Engineer: The target is 2-amino-4-hydroxy-6-hydroxymethyldihydropteridine pyrophosphokinase from Prevotellaceae: MDSSNQFLLLSLGTNNEQVKHMDDAQKYIDQAFTNVRYSKCIWTAPVGGGTNLYLNRLAVTSTALSYDKVVEITKDIERRLGRMAEDKRRHRVPIDIDVLQLGQSVYHDKDWQRQYVKQLLSDIGL

The starting nanobody is: QVQLVESGGGLVQAGGSLRLSCAASGSTSGIFRMGWYRQAPGKQRELVAAIIALVFKDYADSVKGRFTLSRDNAKNTVYLQMNSLKPEDTAVYYCNVDNFRDYWGQGTQVTVSS

Folding the sequences together gives this model.
Amino acid sequence: MDSSNQFLLLSLGTNNEQVKHMDDAQKYIDQAFTNVRYSKCIWTAPVGGGTNLYLNRLAVTSTALSYDKVVEITKDIERRLGRMAEDKRRHRVPIDIDVLQLGQSVYHDKDWQRQYVKQLLSDIGL
Amino acid sequence: QVQLVESGGGLVQAGGSLRLSCAASGSTSGIFRMGWYRQAPGKQRELVAAIIALVFKDYADSVKGRFTLSRDNAKNTVYLQMNSLKPEDTAVYYCNVDNFRDYWGQGTQVTVSS
């Protein structure tokens, strides 16, 4: 039984129909979590061999959910907005939602060092 | 509800050191930011140092290399070690905690004499 709310930090990224998919992802996140605070968006260089820019945003909230339940939710959102394997072969990312931190647990250590993550953390922490 | 207890301010000569401490109690499990702001007379409150999301430390440019922020997670306490103090560091220093509501300490005066 989760007895208390813990800090949750999510990283959102998209390189396909970026404004639309970011807006849709935020609607689903707002339905699944309460009092979600969002950073500004930032455009970043393509990764993974594609040519489309990424749009990135951070989201923070608190939750009593376990890591496994949070991931279940984020994967469901990704699936609802995602494309089949064909999109992956074309380097299309309709939405990626990663857990960077839940409570005292930190994930995706390399992402924390990226300049855009530091910039968005500074923005959302104000 | 979060309660904040600040300590460590005072008068010190230029080049000296002070260590500020702020302990948070109450509903602390949702805290995503803890740190220090300062306000000099006639100026706006400005960030000094904060820990955001447990691992990211953000410092004002004017204090980088001189001030070190640390956190004792078990005690929900942040410490600001202030070294090589300058007269321009003179201000009221405020502890700040954000758990999706802002909480502010009462402030502690730091005065650096020349």

Analyst: Every structure and binding outcome here is computed rather than measured.

Engineer: What does R33Y do?

Analyst: Predicted binding is reduced. The binder's Arg33, in CDR1 and numbered sequentially along the chain, hydrogen-bonds to the backbone of target Gly125. Tyrosine may lack the flexible reach for that bond, though the variant has no reliable pose to confirm it.

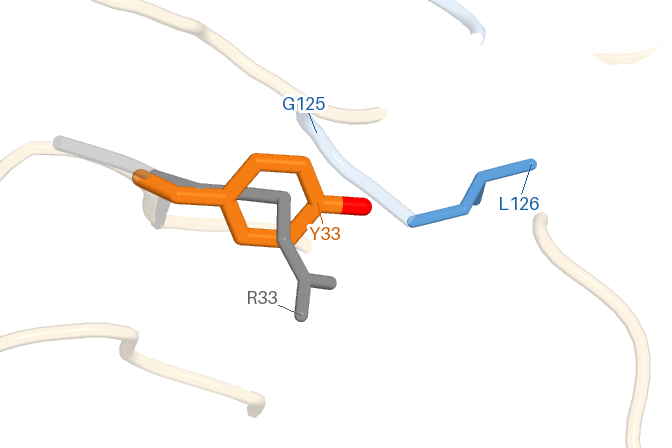
R33Y overlaid on the earlier pose near target Gly125 and Leu126, with the old side chain gray, the new one orange and target residues blue. Each close-up shows one of several predicted models, with close polar atoms joined by dashes; some don't hold up in repeat predictions, and the text doesn't count them.

Engineer: And I31G+F56L?

Analyst: The pair is predicted to bind more weakly. In the baseline, CDR1's Ile31 only grazes target Phe7, while CDR2's Phe56 lies against Lys118, Leu121 and Ser122 on a target helix. Leucine might cover that helix less well, or glycine might loosen CDR1. The variant cannot be placed with confidence, and the effects cannot be separated.

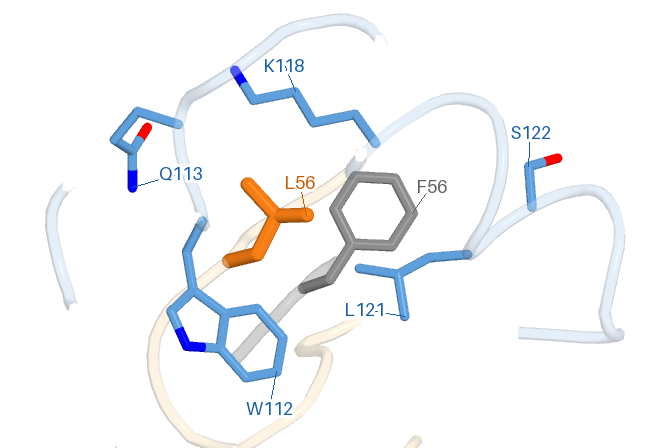
F56L beside target Lys118, Leu121 and Ser122.

Engineer: What about reversing a charge with R33E?

Analyst: That reduces predicted binding, and the pose is uncertain. Glutamate cannot donate a hydrogen bond to the backbone of target Gly125. Together with the tyrosine trial, this suggests the position suits a long, positively charged donor.

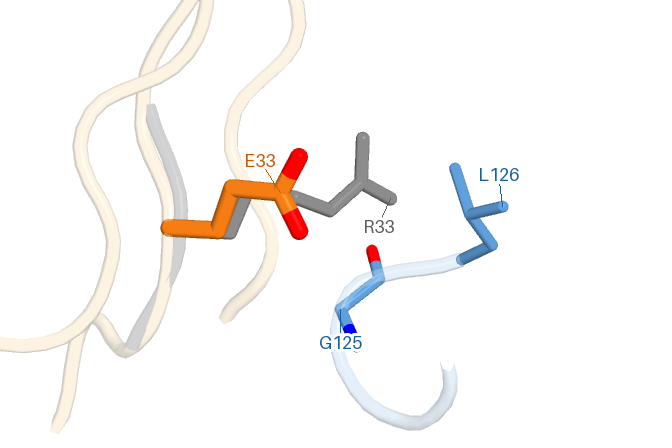
R33E overlaid on the earlier pose, with target Gly125 and Leu126.

Engineer: How does F100Y fare?

Analyst: It is predicted to bind more weakly. Phe100 in CDR3 rests on the target's strand residues Phe7, Val60, Thr61 and Ser62. No dependable pose emerges for tyrosine, but its added hydroxyl may be hard to accommodate there.

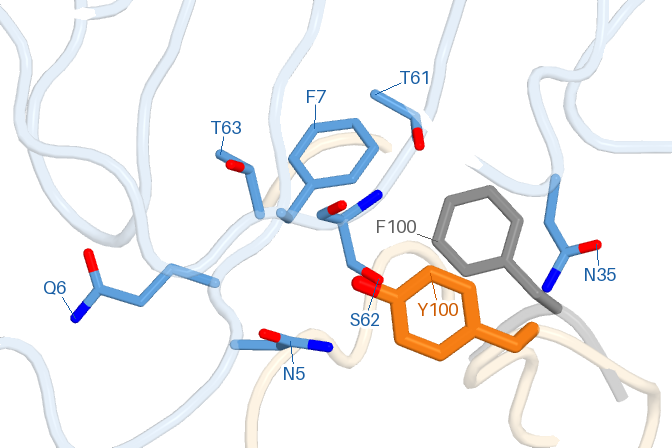
F100Y overlaid on the earlier pose, near target Phe7, Thr61 and Ser62.

Engineer: What happens with G30S?

Analyst: Predicted binding is greatly improved, and this becomes the baseline. Gly30 in CDR1 brushes target Asn5 and Phe7, and serine adds only faint contact with Gln6 and Ser62. That hardly explains so large a gain. Serine is less flexible than glycine, so it may steady the loop.

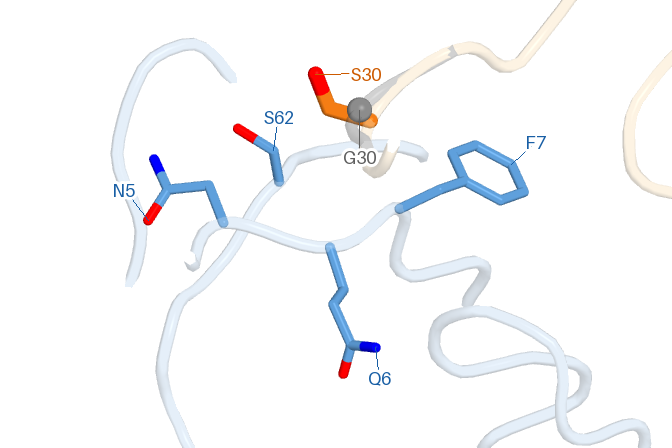
G30S with target Asn5, Gln6, Phe7 and Ser62.

Engineer: And L54N+D58Y, both in CDR2?

Analyst: Predicted binding is sharply reduced, with no trustworthy pose. The binder's Leu54 sits against target Gln101 and Gln104, with a backbone hydrogen bond to Gln101, and its Asp58 hydrogen-bonds to target Ser122. Asparagine may give up useful nonpolar contact, or tyrosine may be too bulky.

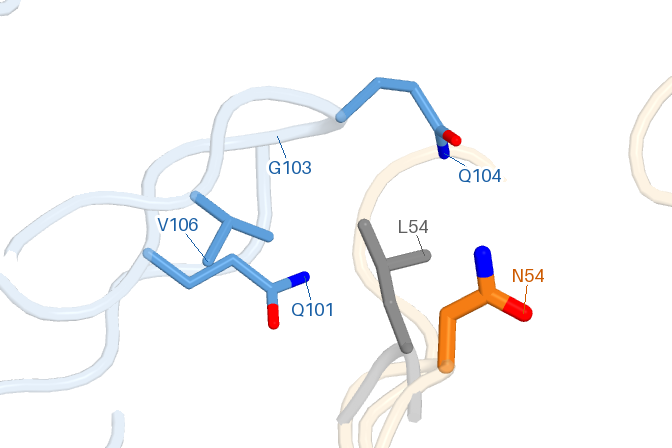
L54N overlaid on the earlier pose, near target Gln101, Gln104 and Val106.

Engineer: What about F32H+R33K?

Analyst: This variant is predicted to bind far more weakly, and its placement is unresolved. CDR1's Phe32 meets target Phe7 and Arg37, while the binder's Arg33 touches and hydrogen-bonds to target Gly125. Histidine is more polar than phenylalanine and lysine is shorter than arginine, so either could be responsible.

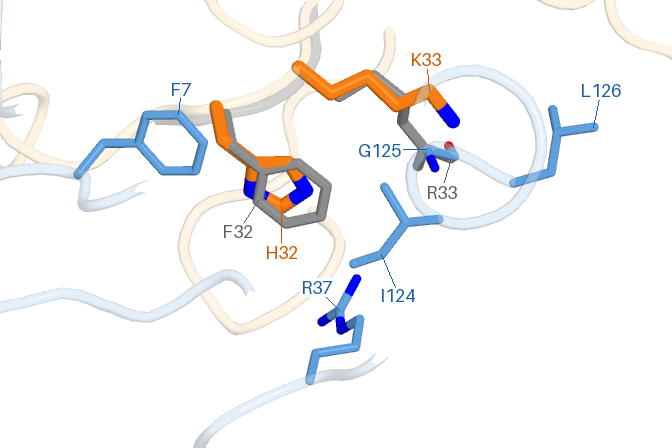
F32H+R33K overlaid on the earlier pose, with target Phe7, Arg37 and Gly125.

Engineer: What does A53I do?

Analyst: It greatly reduces predicted binding. Ala53 in CDR2 nestles against the rings of target Phe7 and Trp112. Isoleucine is also hydrophobic, so lack of room is the likely problem, although there is no reliable pose to show a clash.

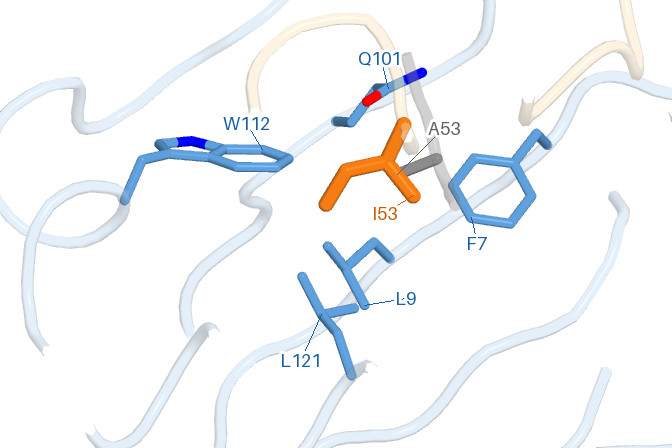
A53I among target Phe7, Leu9, Trp112 and Leu121.

Engineer: And S27R?

Analyst: Predicted binding is essentially unchanged, so the baseline keeps serine. Ser27 in CDR1 skims target Asp2 and Ser3. Arginine could in principle pair with the aspartate, but here it finds no lasting contact.

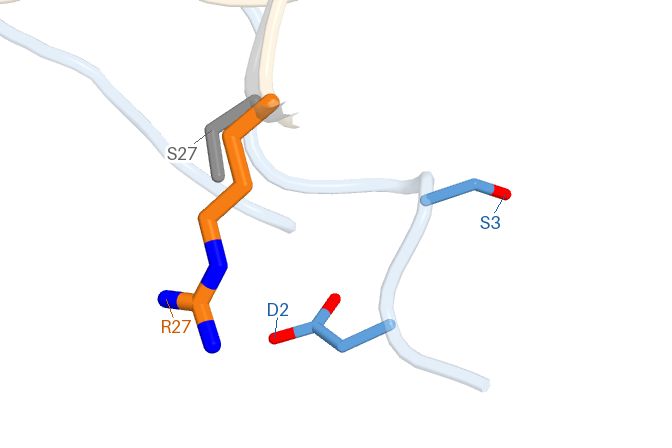
S27R near target Asp2 and Ser3.

Engineer: How about S27R+D58V?

Analyst: The pair is predicted to bind much more tightly, and both substitutions join the baseline. Arg27 now forms a salt bridge with target Asp2. Val58 gives up the hydrogen bond to target Ser122 and only lightly touches that residue and Leu126. Meanwhile, the binder's framework Leu47 and CDR2 Ile52 gain contact with target Leu126, perhaps because removing a charge lets these leucine and isoleucine side chains gather. Since S27R alone is neutral, D58V seems to matter, but it may need Arg27 alongside it.

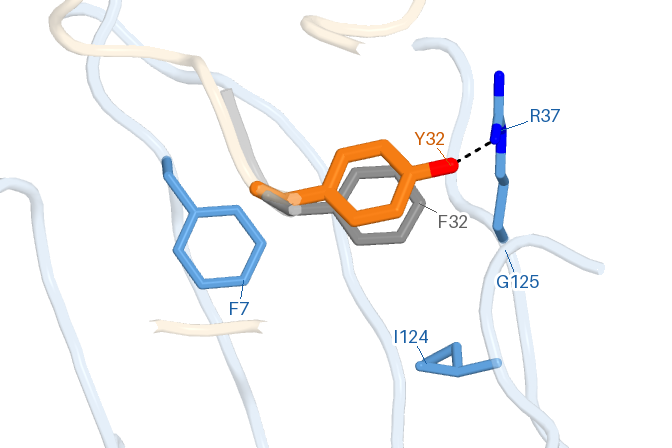
F32Y beside target Phe7, Arg37, Ile124 and Gly125.

Engineer: One trial belongs between S27R and that pair, made on the baseline carrying only G30S. What does F32Y do there?

Analyst: Predicted binding is greatly reduced, so it is not carried forward. The binder's Phe32 contacts target Phe7 and Arg37, and tyrosine yields no convincing pose. A hydroxyl is the only difference, which suggests a snug site with little tolerance for a polar tip.

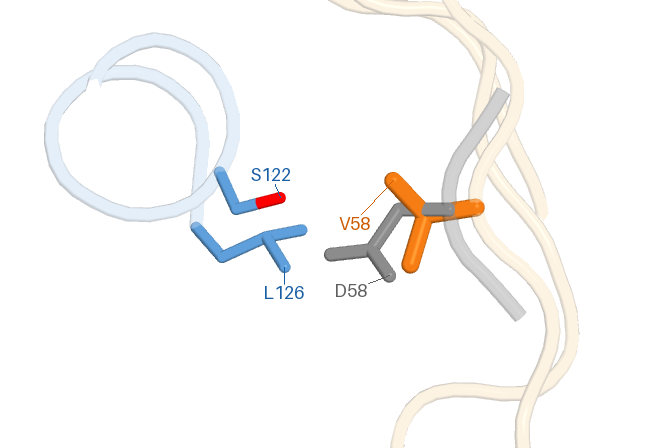
D58V beside target Ser122 and Leu126.

Engineer: On the baseline with G30S+S27R+D58V, what does L54I+V55E do?

Analyst: Predicted binding is improved, and both are kept. Ile54 retains the backbone hydrogen bond to target Gln101 and the contacts with Gln101 and Val106, while trading Gln104 for Trp112. The binder's Val55 rests on that tryptophan, whereas Glu55 has no stable partner. Isoleucine may take over the hydrophobic contact while glutamate faces water, but neither substitution is tested alone.

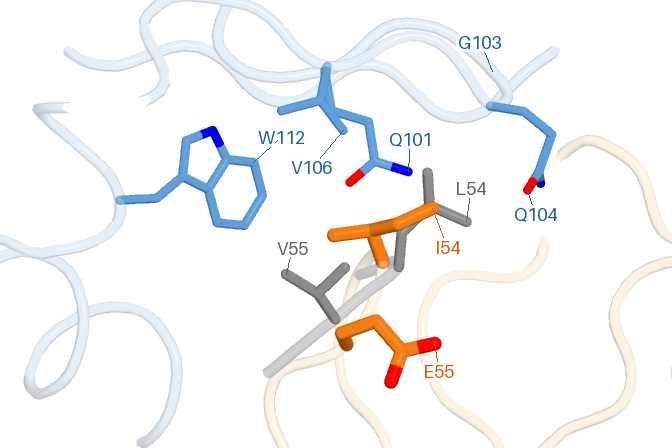
L54I+V55E with target Gln101, Gln104, Val106 and Trp112.

Engineer: What about F56W+D98Y?

Analyst: It is predicted to bind far more weakly, and no clear pose is found. Tyrosine cannot keep the salt bridge between CDR3's Asp98 and target Arg37, and tryptophan may fit the target helix less well than the binder's Phe56.

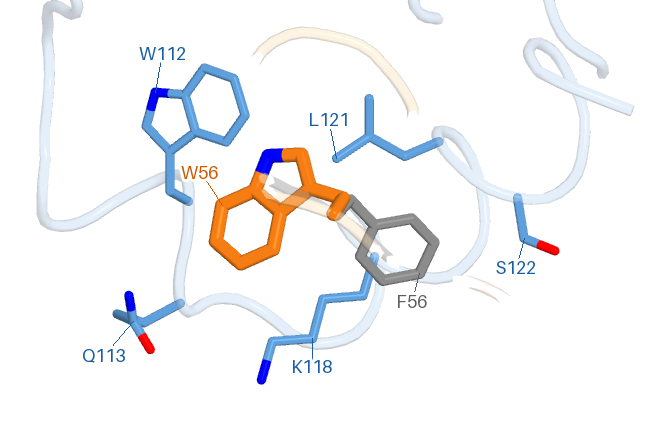
F56W overlaid on the earlier pose, near target Lys118, Leu121 and Ser122.

Engineer: And S30T+F32N?

Analyst: Predicted binding is strongly reduced. In this baseline, Phe32 reaches target Phe7, Arg37, Val60, Ile124 and Gly125, of which asparagine keeps only Phe7. Thr30 touches target Asn5, Gln6 and Ser62 but lacks Ser30's backbone hydrogen bond with Asn5, and the binder's Ser29 loses contact with target Gln6. Both the missing ring and a disturbed loop could contribute.

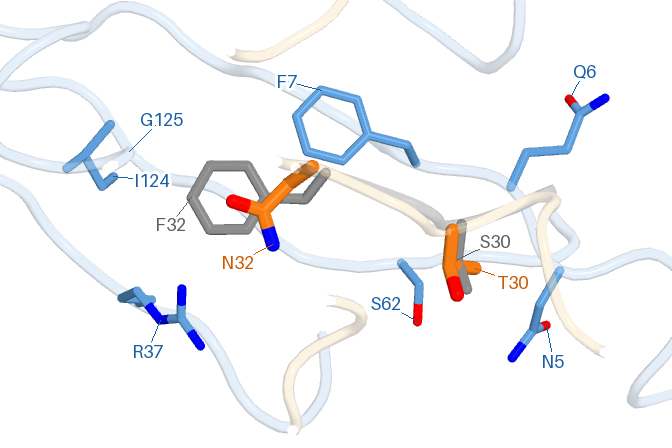
S30T+F32N with target Asn5, Gln6, Phe7, Arg37 and Ile124.

Engineer: How does F100W do?

Analyst: It is predicted to bind more weakly. Trp100 keeps target Phe7, Arg37, Val60 and Thr61, loses Ser62 and adds a hydrogen bond to the backbone of Asn35. The new bond apparently does not make up for the altered fit of a larger ring.

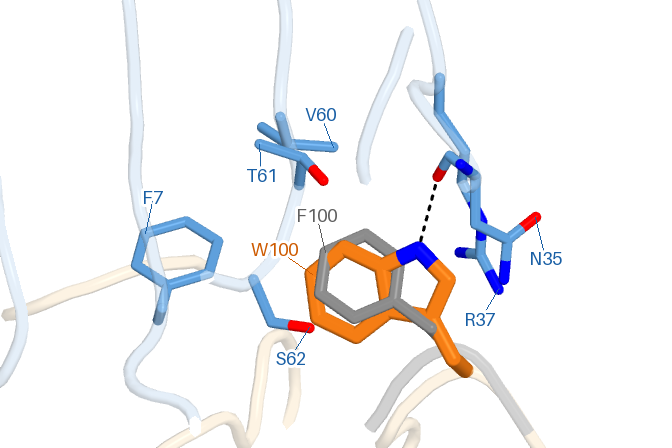
F100W among target Phe7, Asn35, Arg37, Val60, Thr61 and Ser62.

Engineer: What happens with F56Y+D98S?

Analyst: Predicted binding is much reduced. Tyr56 keeps the helix contacts and adds hydrogen bonds to target Ser122 and the Lys118 backbone, and the binder's Arg27 gains packing against target Asp2. Ser98, however, loses the salt bridge to target Arg37 and holds no other contact. That loss plausibly outweighs the gains, though no trial isolates it.

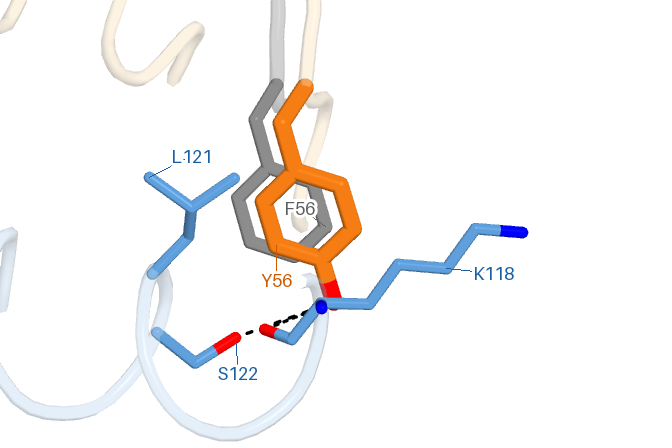
F56Y against target Lys118, Leu121 and Ser122.

Engineer: And F32M+F100L?

Analyst: The pair is predicted to bind more weakly. Met32 loses target Arg37 and Ile124, and Leu100 loses target Phe7 and Arg37. Both replacements are hydrophobic, so the flat aromatic shape seems to matter at one or both positions.

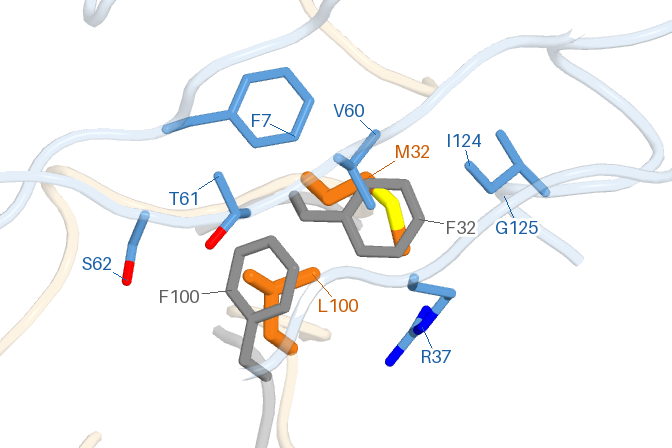
F32M+F100L with target Phe7, Arg37, Val60 and Ile124.

Engineer: Which design is best overall?

Analyst: The one carrying S27R+G30S+L54I+V55E+D58V, which has a confidently modelled interface and is predicted to bind much more tightly than the start: QVQLVESGGGLVQAGGSLRLSCAASGRTSSIFRMGWYRQAPGKQRELVAAIIAIEFKVYADSVKGRFTLSRDNAKNTVYLQMNSLKPEDTAVYYCNVDNFRDYWGQGTQVTVSS

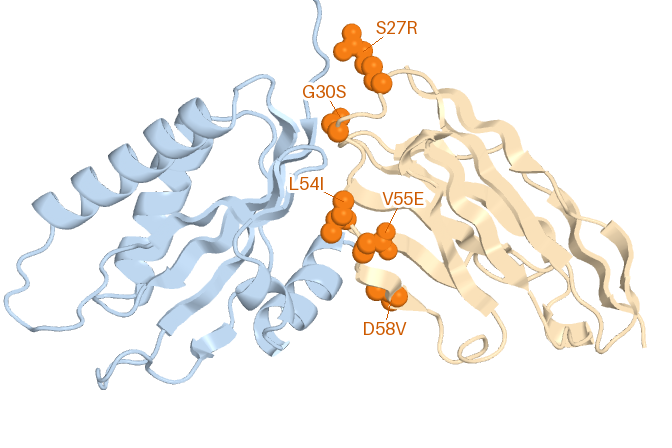
The final complex, with the target pale blue, the binder pale orange and side chains that differ from the start as orange spheres.

Engineer: What does this target want from a binder?

Analyst: The predictions favor phenylalanine at binder positions 32 and 100, against target Phe7, Arg37 and Val60. In CDR2 they favor a small Ala53, and the best design has Ile54 on target Trp112, Glu55 free of steady contact and Phe56 on the helix. Val58 appears to help binder Leu47 and Ile52 reach target Leu126.

Around that core, they favor Ser30 beside target Asn5 and Arg33 bonded to the target Gly125 backbone. Salt bridges from binder Asp98 to target Arg37 and from binder Arg27 to target Asp2 also look useful, though that evidence comes from paired substitutions. They disfavor hydroxyls on the rings at 32 and 100, extra bulk at 53 or 100, and replacing Arg33, and an added hydrogen bond does not guarantee tighter predicted binding.